# Editing a nanobody against a TetR family regulator

Our target is a TetR family transcriptional regulator from Lactobacillaceae.

Target sequence: MQKRAEEKQVIFSSLKEALLQLLDQKSFEKITISQLVTTAGVARSTFYRHFTDKLDFVRFLIQQELTAFDQQYHPQTIKERFQKEYMREVWRYLLRDQRAVLGLERAGLSYLYLEELNKHLLTLYPYTMTTEEQIELFGLAGAQYNIIFNLFVKKHH

Starting nanobody, numbered sequentially along its chain: EVQLLESGGGLVQPGGSLRLSCAASGFTASYSMSSWVRQAPGKGPEWVSGIFDRPDYTYYADSVKGRFTISRDNSKNTLYLQMNSLRAEDTAVYYCAKAVFDYSNNLHDYRGQGTLVTVSS

Computed backbone of the complex, before any changes:
Amino acid sequence: MQKRAEEKQVIFSSLKEALLQLLDQKSFEKITISQLVTTAGVARSTFYRHFTDKLDFVRFLIQQELTAFDQQYHPQTIKERFQKEYMREVWRYLLRDQRAVLGLERAGLSYLYLEELNKHLLTLYPYTMTTEEQIELFGLAGAQYNIIFNLFVKKHH
Amino acid sequence: EVQLLESGGGLVQPGGSLRLSCAASGFTASYSMSSWVRQAPGKGPEWVSGIFDRPDYTYYADSVKGRFTISRDNSKNTLYLQMNSLRAEDTAVYYCAKAVFDYSNNLHDYRGQGTLVTVSS
């Protein structure tokens, strides 16, 4: 169990690095699955065991970051997600790997971050969230997206 | 069609243990999260624990951390909640819940009918 999880993480990390390398050379649209898996040293069948296409892989990378952050920083309630200290930790965590964030922005894929963040926040607390809390979480997602990609990323380029 | 069917509830003494199961079927989604939610008499629903579809990171409410363990067997499409060191305040109906986005990006919330856990001497 633990060894298989570690093997999956090596595969995913290799695919992530390959994607970032290829994005340095060409637009996302021109990257093929064959190029991605060859660069990563991963079998094509292994890629399709986990992902339907390259966009799905990008969504997974974002999902992984969002869930890893929550696993590490353990917000217990919706209310905690609105605290300034929590929001600063989100920014620090996501901006720790600036190459990935810059790669998304350069590829024109930063919108996927907002889409995946909305999905993440809306599914965390099923049946324990009011409609008003859902509306506020949408606002929070928009604010975090805007700050990361339109304040931090674009301001430093 | 997603169906969620809980089992394993019952009467147990304080300090005892129970294992809840939730059989899921009909699942196809672009994104999903599975959770245990409980509702004590006269109270609103309380989130207990969750596990993401990918990666399968686990989350716990502070009130159950260290005592409860969520797990999943993907080969059986079954979610589990191992509850140890049970206390009277854990008495509730426990629901298996699943939130999914389908491939058209529509959000669907599913909940089972629940299984009663009573912790009493």

All the structures and binding effects we discuss are computed rather than measured.

## 1. R54F and D109V

We begin with the starting nanobody as our reference and make R54F and D109V. In CDR2, Arg54 forms a salt bridge with target Asp56, hydrogen-bonds to the target's His50 backbone and rests against its Phe60. In CDR3, Asp109 only grazes target Pro126 and Tyr127.

Predicted affinity decreases sharply, and no reliable binding pose emerges. Phenylalanine cannot supply arginine's charge or hydrogen bonds, which may be the cause, though we cannot separate the edits.

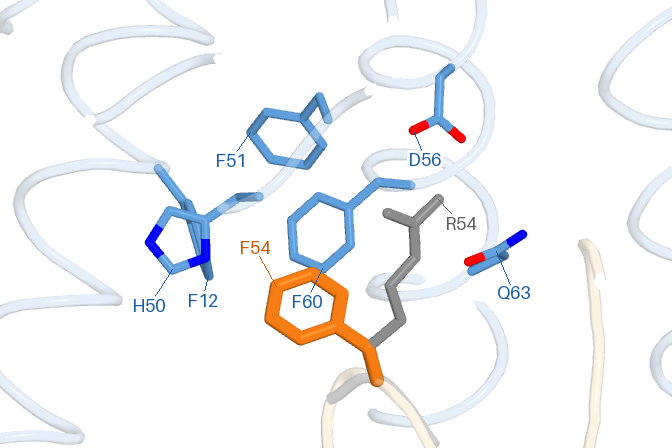
R54F is laid onto the reference pose near target His50, Asp56 and Phe60, with the old side chain gray, the new one orange and target residues blue. Here and below, any dashes link polar atoms that lie close in one sampled model; some don't hold up in repeat predictions, and the text doesn't count them.

## 2. Y31N and R54N

Now take Y31N and R54N. Tyr31, in CDR1, lies against target Gln63, Lys119 and Thr123, while Arg54 supplies the salt bridge we just met.

This pair is predicted to diminish binding greatly. The nanobody cannot be placed with confidence, so we can only infer that short, neutral asparagine is a poor substitute for the ring, the charge or both.

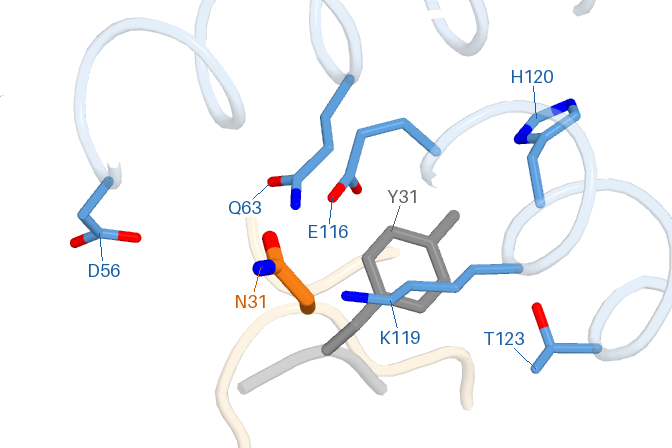
Y31N is laid onto the reference pose near target Gln63, Lys119 and Thr123.

## 3. Y57A and L107F

Y57A removes a CDR2 ring that touches target Thr67 and Ala68. L107F enlarges a CDR3 side chain that touches target Leu122.

Predicted affinity increases, and this variant becomes the reference. Ala57 meets target Thr67 and Gln71, Phe107 stays on target Leu122, and binder Ala97 picks up target Tyr127. Perhaps phenylalanine covers the leucine better, or alanine fits more easily beside the helix.

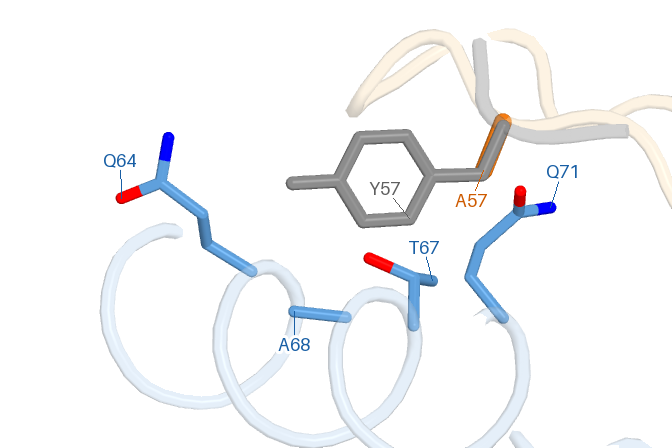
Y57A is shown with target Thr67, Ala68 and Gln71.

## 4. R54V and F101Y

Next we have R54V and F101Y. In this reference, Arg54 contacts target Phe51 as well as His50, Asp56 and Phe60. Phe101, in CDR3, sits against target Lys119 and Thr123.

The combination is computed to be highly unfavorable, with no dependable pose to inspect. Valine cannot pair with target Asp56, which is a plausible explanation, although the added hydroxyl at 101 could also matter.

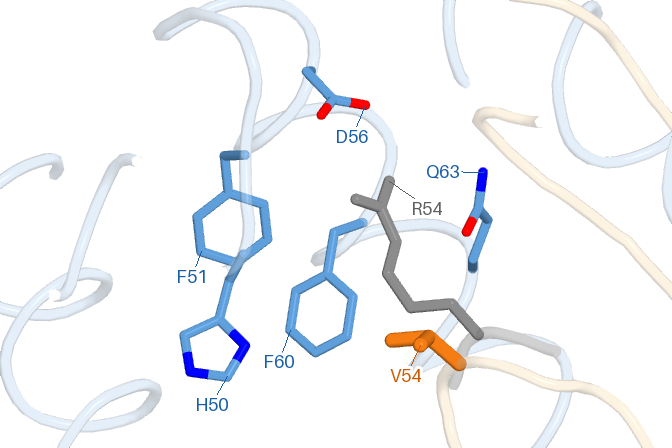
R54V is shown with target His50, Phe51, Asp56 and Phe60.

## 5. M33T, F52L and R54M

Consider M33T, F52L and R54M together. Met33, in CDR1, touches target Thr123 and Leu124. Phe52, in CDR2, touches target Thr67 and His120, and Arg54 pairs with target Asp56.

Here predicted affinity decreases steeply. Thr33 gains a hydrogen bond to the target's Thr123 backbone but leaves its Leu124, Leu52 makes only glancing contact, and Met54 keeps just target Phe60. Binder Tyr59 also loses its hydrogen bond to the target's Thr67 backbone. Methionine seems to preserve some of arginine's packing while giving up the polar interactions.

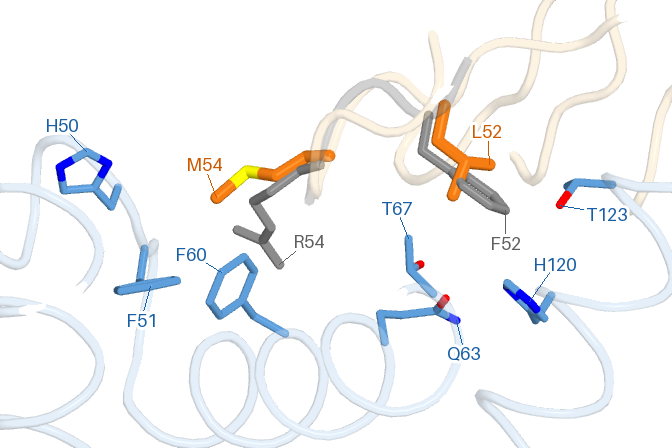
R54M and F52L appear with target His50, Phe60, Thr67 and His120.

## 6. R54K, P55M and N105Q

R54K keeps a positive charge at the position facing target Asp56. With it come P55M, at a CDR2 proline touching target Phe60, Gln63 and Thr67, and N105Q, at a CDR3 asparagine hydrogen-bonded to target Lys119.

These edits are predicted to diminish binding severely, and the pose is uncertain. Lysine may lack the hydrogen-bonding geometry of arginine, but either companion edit could be responsible.

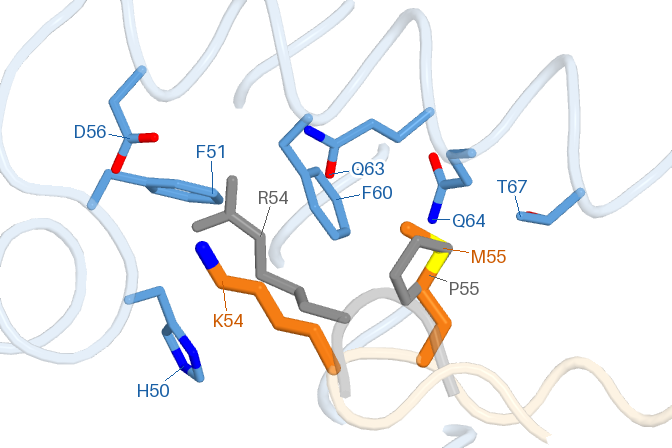
P55M and R54K appear with target Asp56, Phe60, Gln63 and Thr67.

## 7. Y31F, F52Y and D109G

Y31F removes a hydroxyl from the ring on target Gln63, Lys119 and Thr123, and F52Y adds one to the ring on target Thr67 and His120. D109G replaces an aspartate that now lies against target Pro126 and hydrogen-bonds with target Tyr127.

Predicted affinity is essentially unchanged, so we keep the reference. Tyr52 gains hydrogen bonds to target His120 and Thr123, but Phe31 retains only target Thr123, and Gly109 has no lasting contact. The gains and losses may simply cancel.

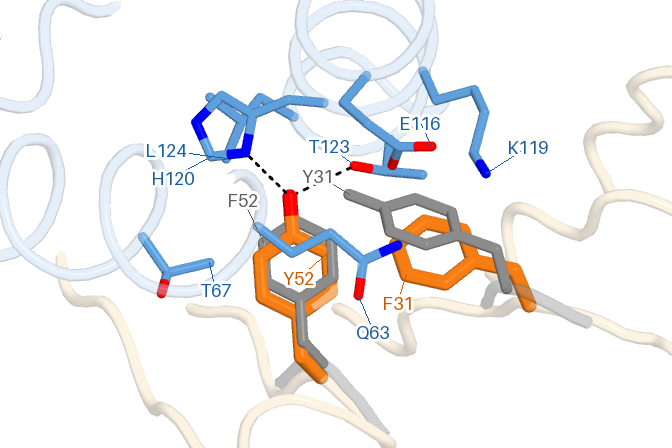
F52Y and Y31F are shown with target Thr67, Lys119, His120 and Thr123.

## 8. P55T, F101V and D109Y

Let's turn to P55T, F101V and D109Y. Pro55 rests on target Phe60, Gln63 and Thr67, Phe101 on target Lys119 and Thr123, and Asp109 on the target loop at Pro126 and Tyr127.

This set is predicted to boost binding, and we carry all three edits into the new reference. Thr55 hydrogen-bonds to target Thr67, and Val101 contacts target Lys119 and Leu122. Tyr109 lies along the target loop and hydrogen-bonds to its Pro126 backbone. Elsewhere, binder Tyr31 gains a hydrogen bond to target His120, while binder Tyr59 loses its bond to target Thr67. The new polar contacts plausibly help, but no single edit can claim the credit.

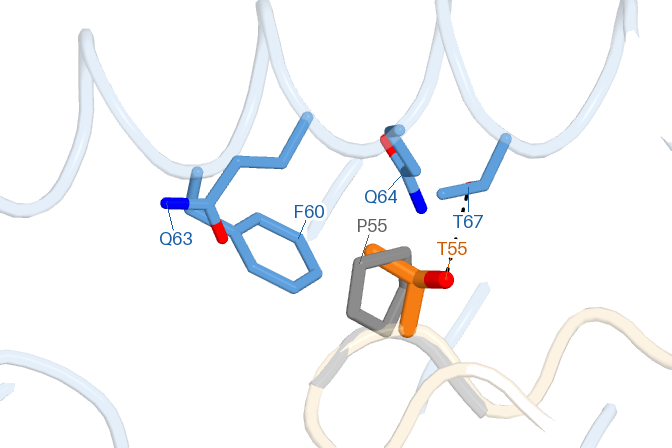
P55T is shown with target Phe60, Gln63 and Thr67.

## 9. S35I and Y109W

S35I and Y109W both face that loop. Ser35, in CDR1, touches target Pro126, while Tyr109 bonds to that proline's backbone and touches target Tyr127.

The variant is computed to be unfavorable. Both new residues still meet target Pro126, but Trp109 lacks the hydrogen bond and the contact with target Tyr127, and binder Trp47 loses target His74. The extra bulk may shift how the loop sits.

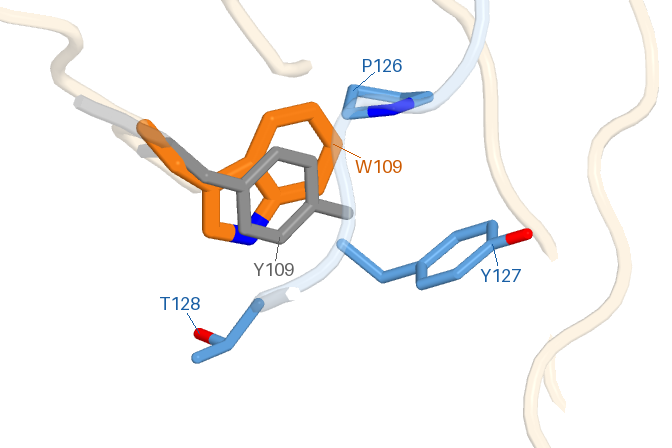
Y109W is shown with target Pro126, Tyr127 and Thr128.

## 10. M33A, T55P and V100S

Now we make M33A, T55P and V100S. Met33 spans target Thr123 through Pro126, Thr55 hydrogen-bonds to target Thr67, and Val100, in CDR3, just brushes target Thr123.

We see a large decrease in predicted affinity. Ala33 reaches only target Thr123, and Ser100 makes no stable contact. Pro55 touches more of the target helix but cannot donate a hydrogen bond, and binder Tyr31 loses target His120. Lost methionine packing and lost hydrogen bonds are both likely contributors.

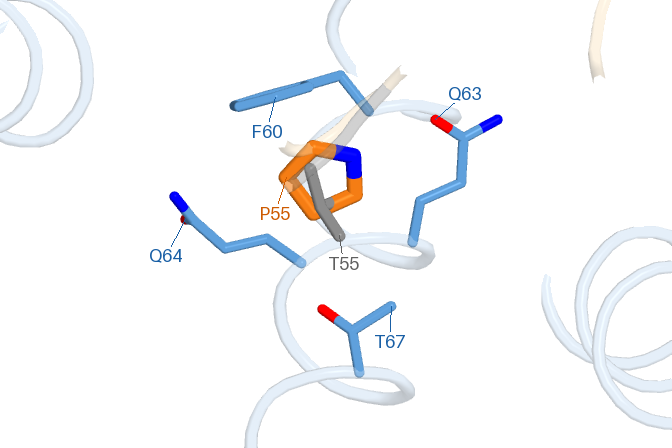
T55P appears with target Phe60, Gln63, Gln64 and Thr67.

## 11. Y31F, F52A and V100I

What about Y31F, F52A and V100I? Remember that Tyr31 now hydrogen-bonds to target His120. Phe52 touches target Thr67 and His120, and Val100 skims target Thr123.

Predicted affinity decreases. Phe31 keeps the packing without the hydrogen bond, Ala52 retains only target Thr67, and Ile100 finds no steady partner. Two edits thus remove interactions with target His120, which may explain the result.

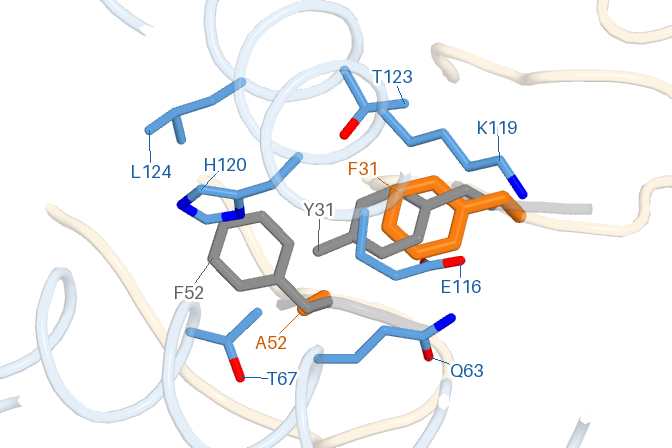
Y31F and F52A appear with target Thr67, Lys119, His120 and Thr123.

## 12. Y31F and Y109P

Y31F and Y109P replace two hydrogen-bonding tyrosines, one bonded to target His120 and the other to the target's Pro126 backbone.

The pair is computed to be strongly unfavorable. Both bonds disappear: Phe31 no longer touches target His120, and Pro109 keeps only target Tyr127. Proline may also constrain CDR3, so the loss could involve loop shape too.

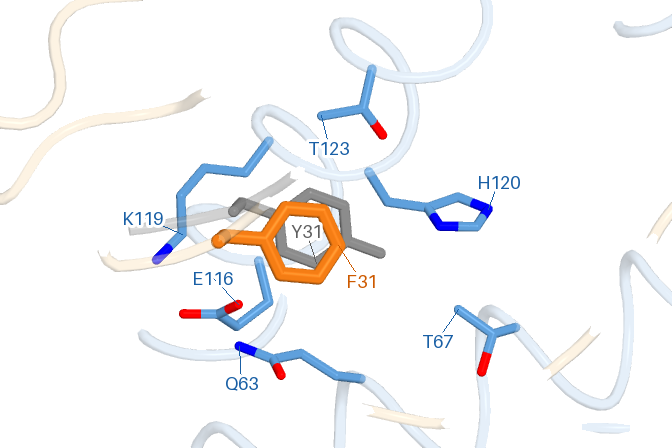
Y31F is shown with target Gln63, Lys119, His120 and Thr123.

## 13. F52N and R54I

Back in CDR2, F52N replaces the ring on target Thr67 and His120, and R54I replaces the arginine engaging target His50, Asp56 and Phe60.

This variant is predicted to diminish binding. Asn52 keeps target Thr67, Ile54 keeps target Phe60, and binder Tyr31 switches its hydrogen bond from target His120 to Gln63. The missing salt bridge is a likely cost, though the contacts do not explain why the drop is milder than in earlier variants lacking Arg54.

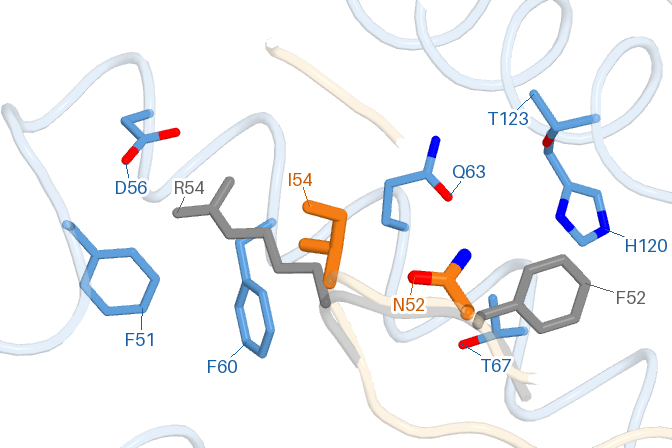
F52N and R54I are shown with target Asp56, Phe60, Thr67 and His120.

## 14. S35F, R54F and V100Y

S35F, R54F and V100Y each introduce an aromatic ring. Ser35 touches target Pro126, Arg54 pairs with target Asp56, and Val100 lies at the edge of target Thr123.

Predicted affinity decreases greatly, and we get no trustworthy pose. Losing arginine fits the earlier pattern, and crowding at position 35 might add to it.

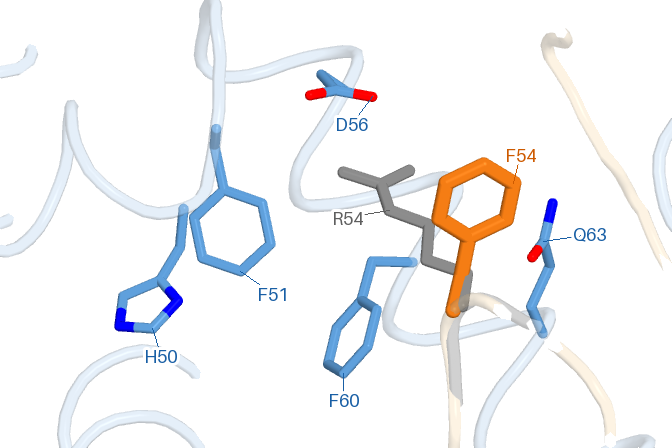
R54F appears with target His50, Asp56 and Phe60.

## 15. M33L and T55P

M33L puts a branched hydrophobic residue where methionine covers target Thr123 through Pro126. T55P replaces the threonine bonded to target Thr67.

Together they are computed to be very unfavorable. Leu33 holds target Thr123 and Leu124 but misses target Tyr125 and Pro126. Pro55 lacks threonine's hydrogen bond, and binder Arg54 trades its bond to target His50 for one to target Gln63. Methionine's reach may matter, but both edits at 33 on this reference come with T55P, so the effects remain entangled.

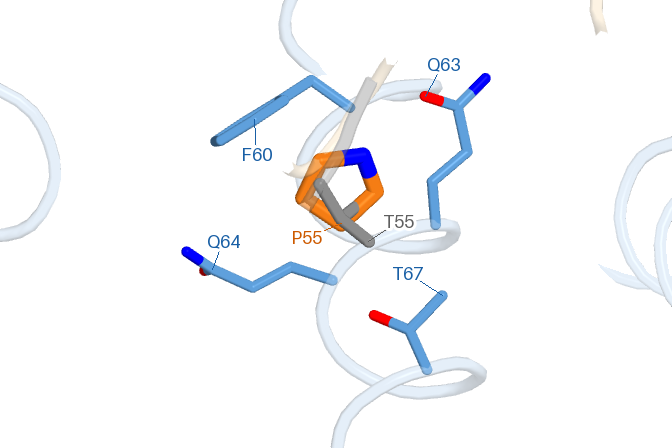
T55P is shown with target Gln63, Gln64 and Thr67.

## 16. F52P and V100L

F52P replaces the ring touching target Thr67 and His120, while V100L enlarges a residue that hardly reaches target Thr123.

Predicted affinity stays about level, and the reference stands. Pro52 touches only target Thr67, and Leu100 remains peripheral. Binder Tyr59 regains its hydrogen bond to the target's Thr67 backbone, which may compensate for the missing ring.

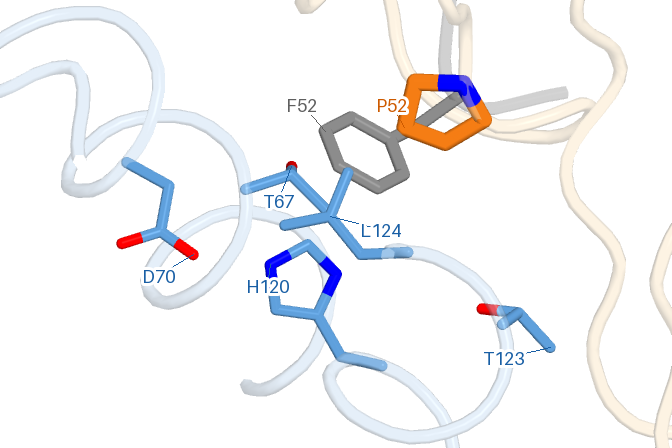
F52P appears with target Thr67, His120 and Thr123.

## What this target wants from a binder

Our best design is variant 8, carrying P55T, Y57A, F101V, L107F and D109Y. Its modelled interface is confident, and it is predicted to bind far better than the starting nanobody.

Final sequence: EVQLLESGGGLVQPGGSLRLSCAASGFTASYSMSSWVRQAPGKGPEWVSGIFDRTDATYYADSVKGRFTISRDNSKNTLYLQMNSLRAEDTAVYYCAKAVVDYSNNFHYYRGQGTLVTVSS

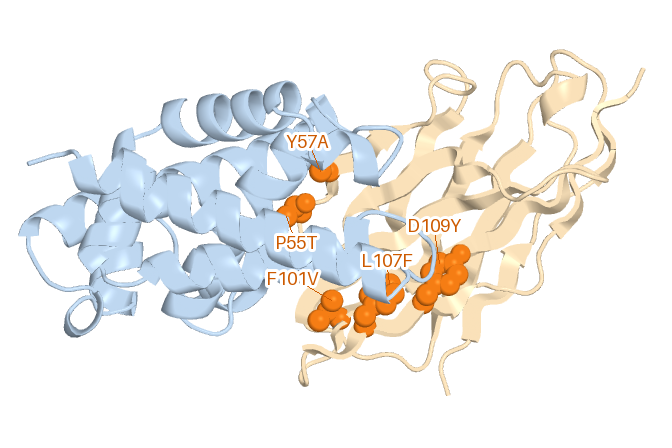
The final complex shows the target in pale blue and the binder in pale orange, with side chains that differ from the start as orange spheres.

So what do the predictions favor? At binder position 54, they favor arginine, which engages target His50, Asp56 and Phe60 at once. Every variant replacing it loses predicted affinity, although none changes it alone.

Along the target helices, they favor a small hydrogen-bonding residue at binder position 55 and alanine at 57, both beside target Thr67, plus tyrosine at 31 for target His120. Hydrophobic Val101 and Phe107 cover target Leu122. At the target's Pro126 loop, the preferred binder combination is long, flexible Met33, small Ser35 and hydrogen-bonding Tyr109. Position 52 can tolerate quite different side chains in some combinations, and position 100 offers little contact.

These preferences all come from grouped edits. With that caution, the predictions argue against replacing Arg54, changing Met33 while restoring Pro55, adding bulk at 35, or giving up the hydrogen bonds of Tyr31 and Tyr109.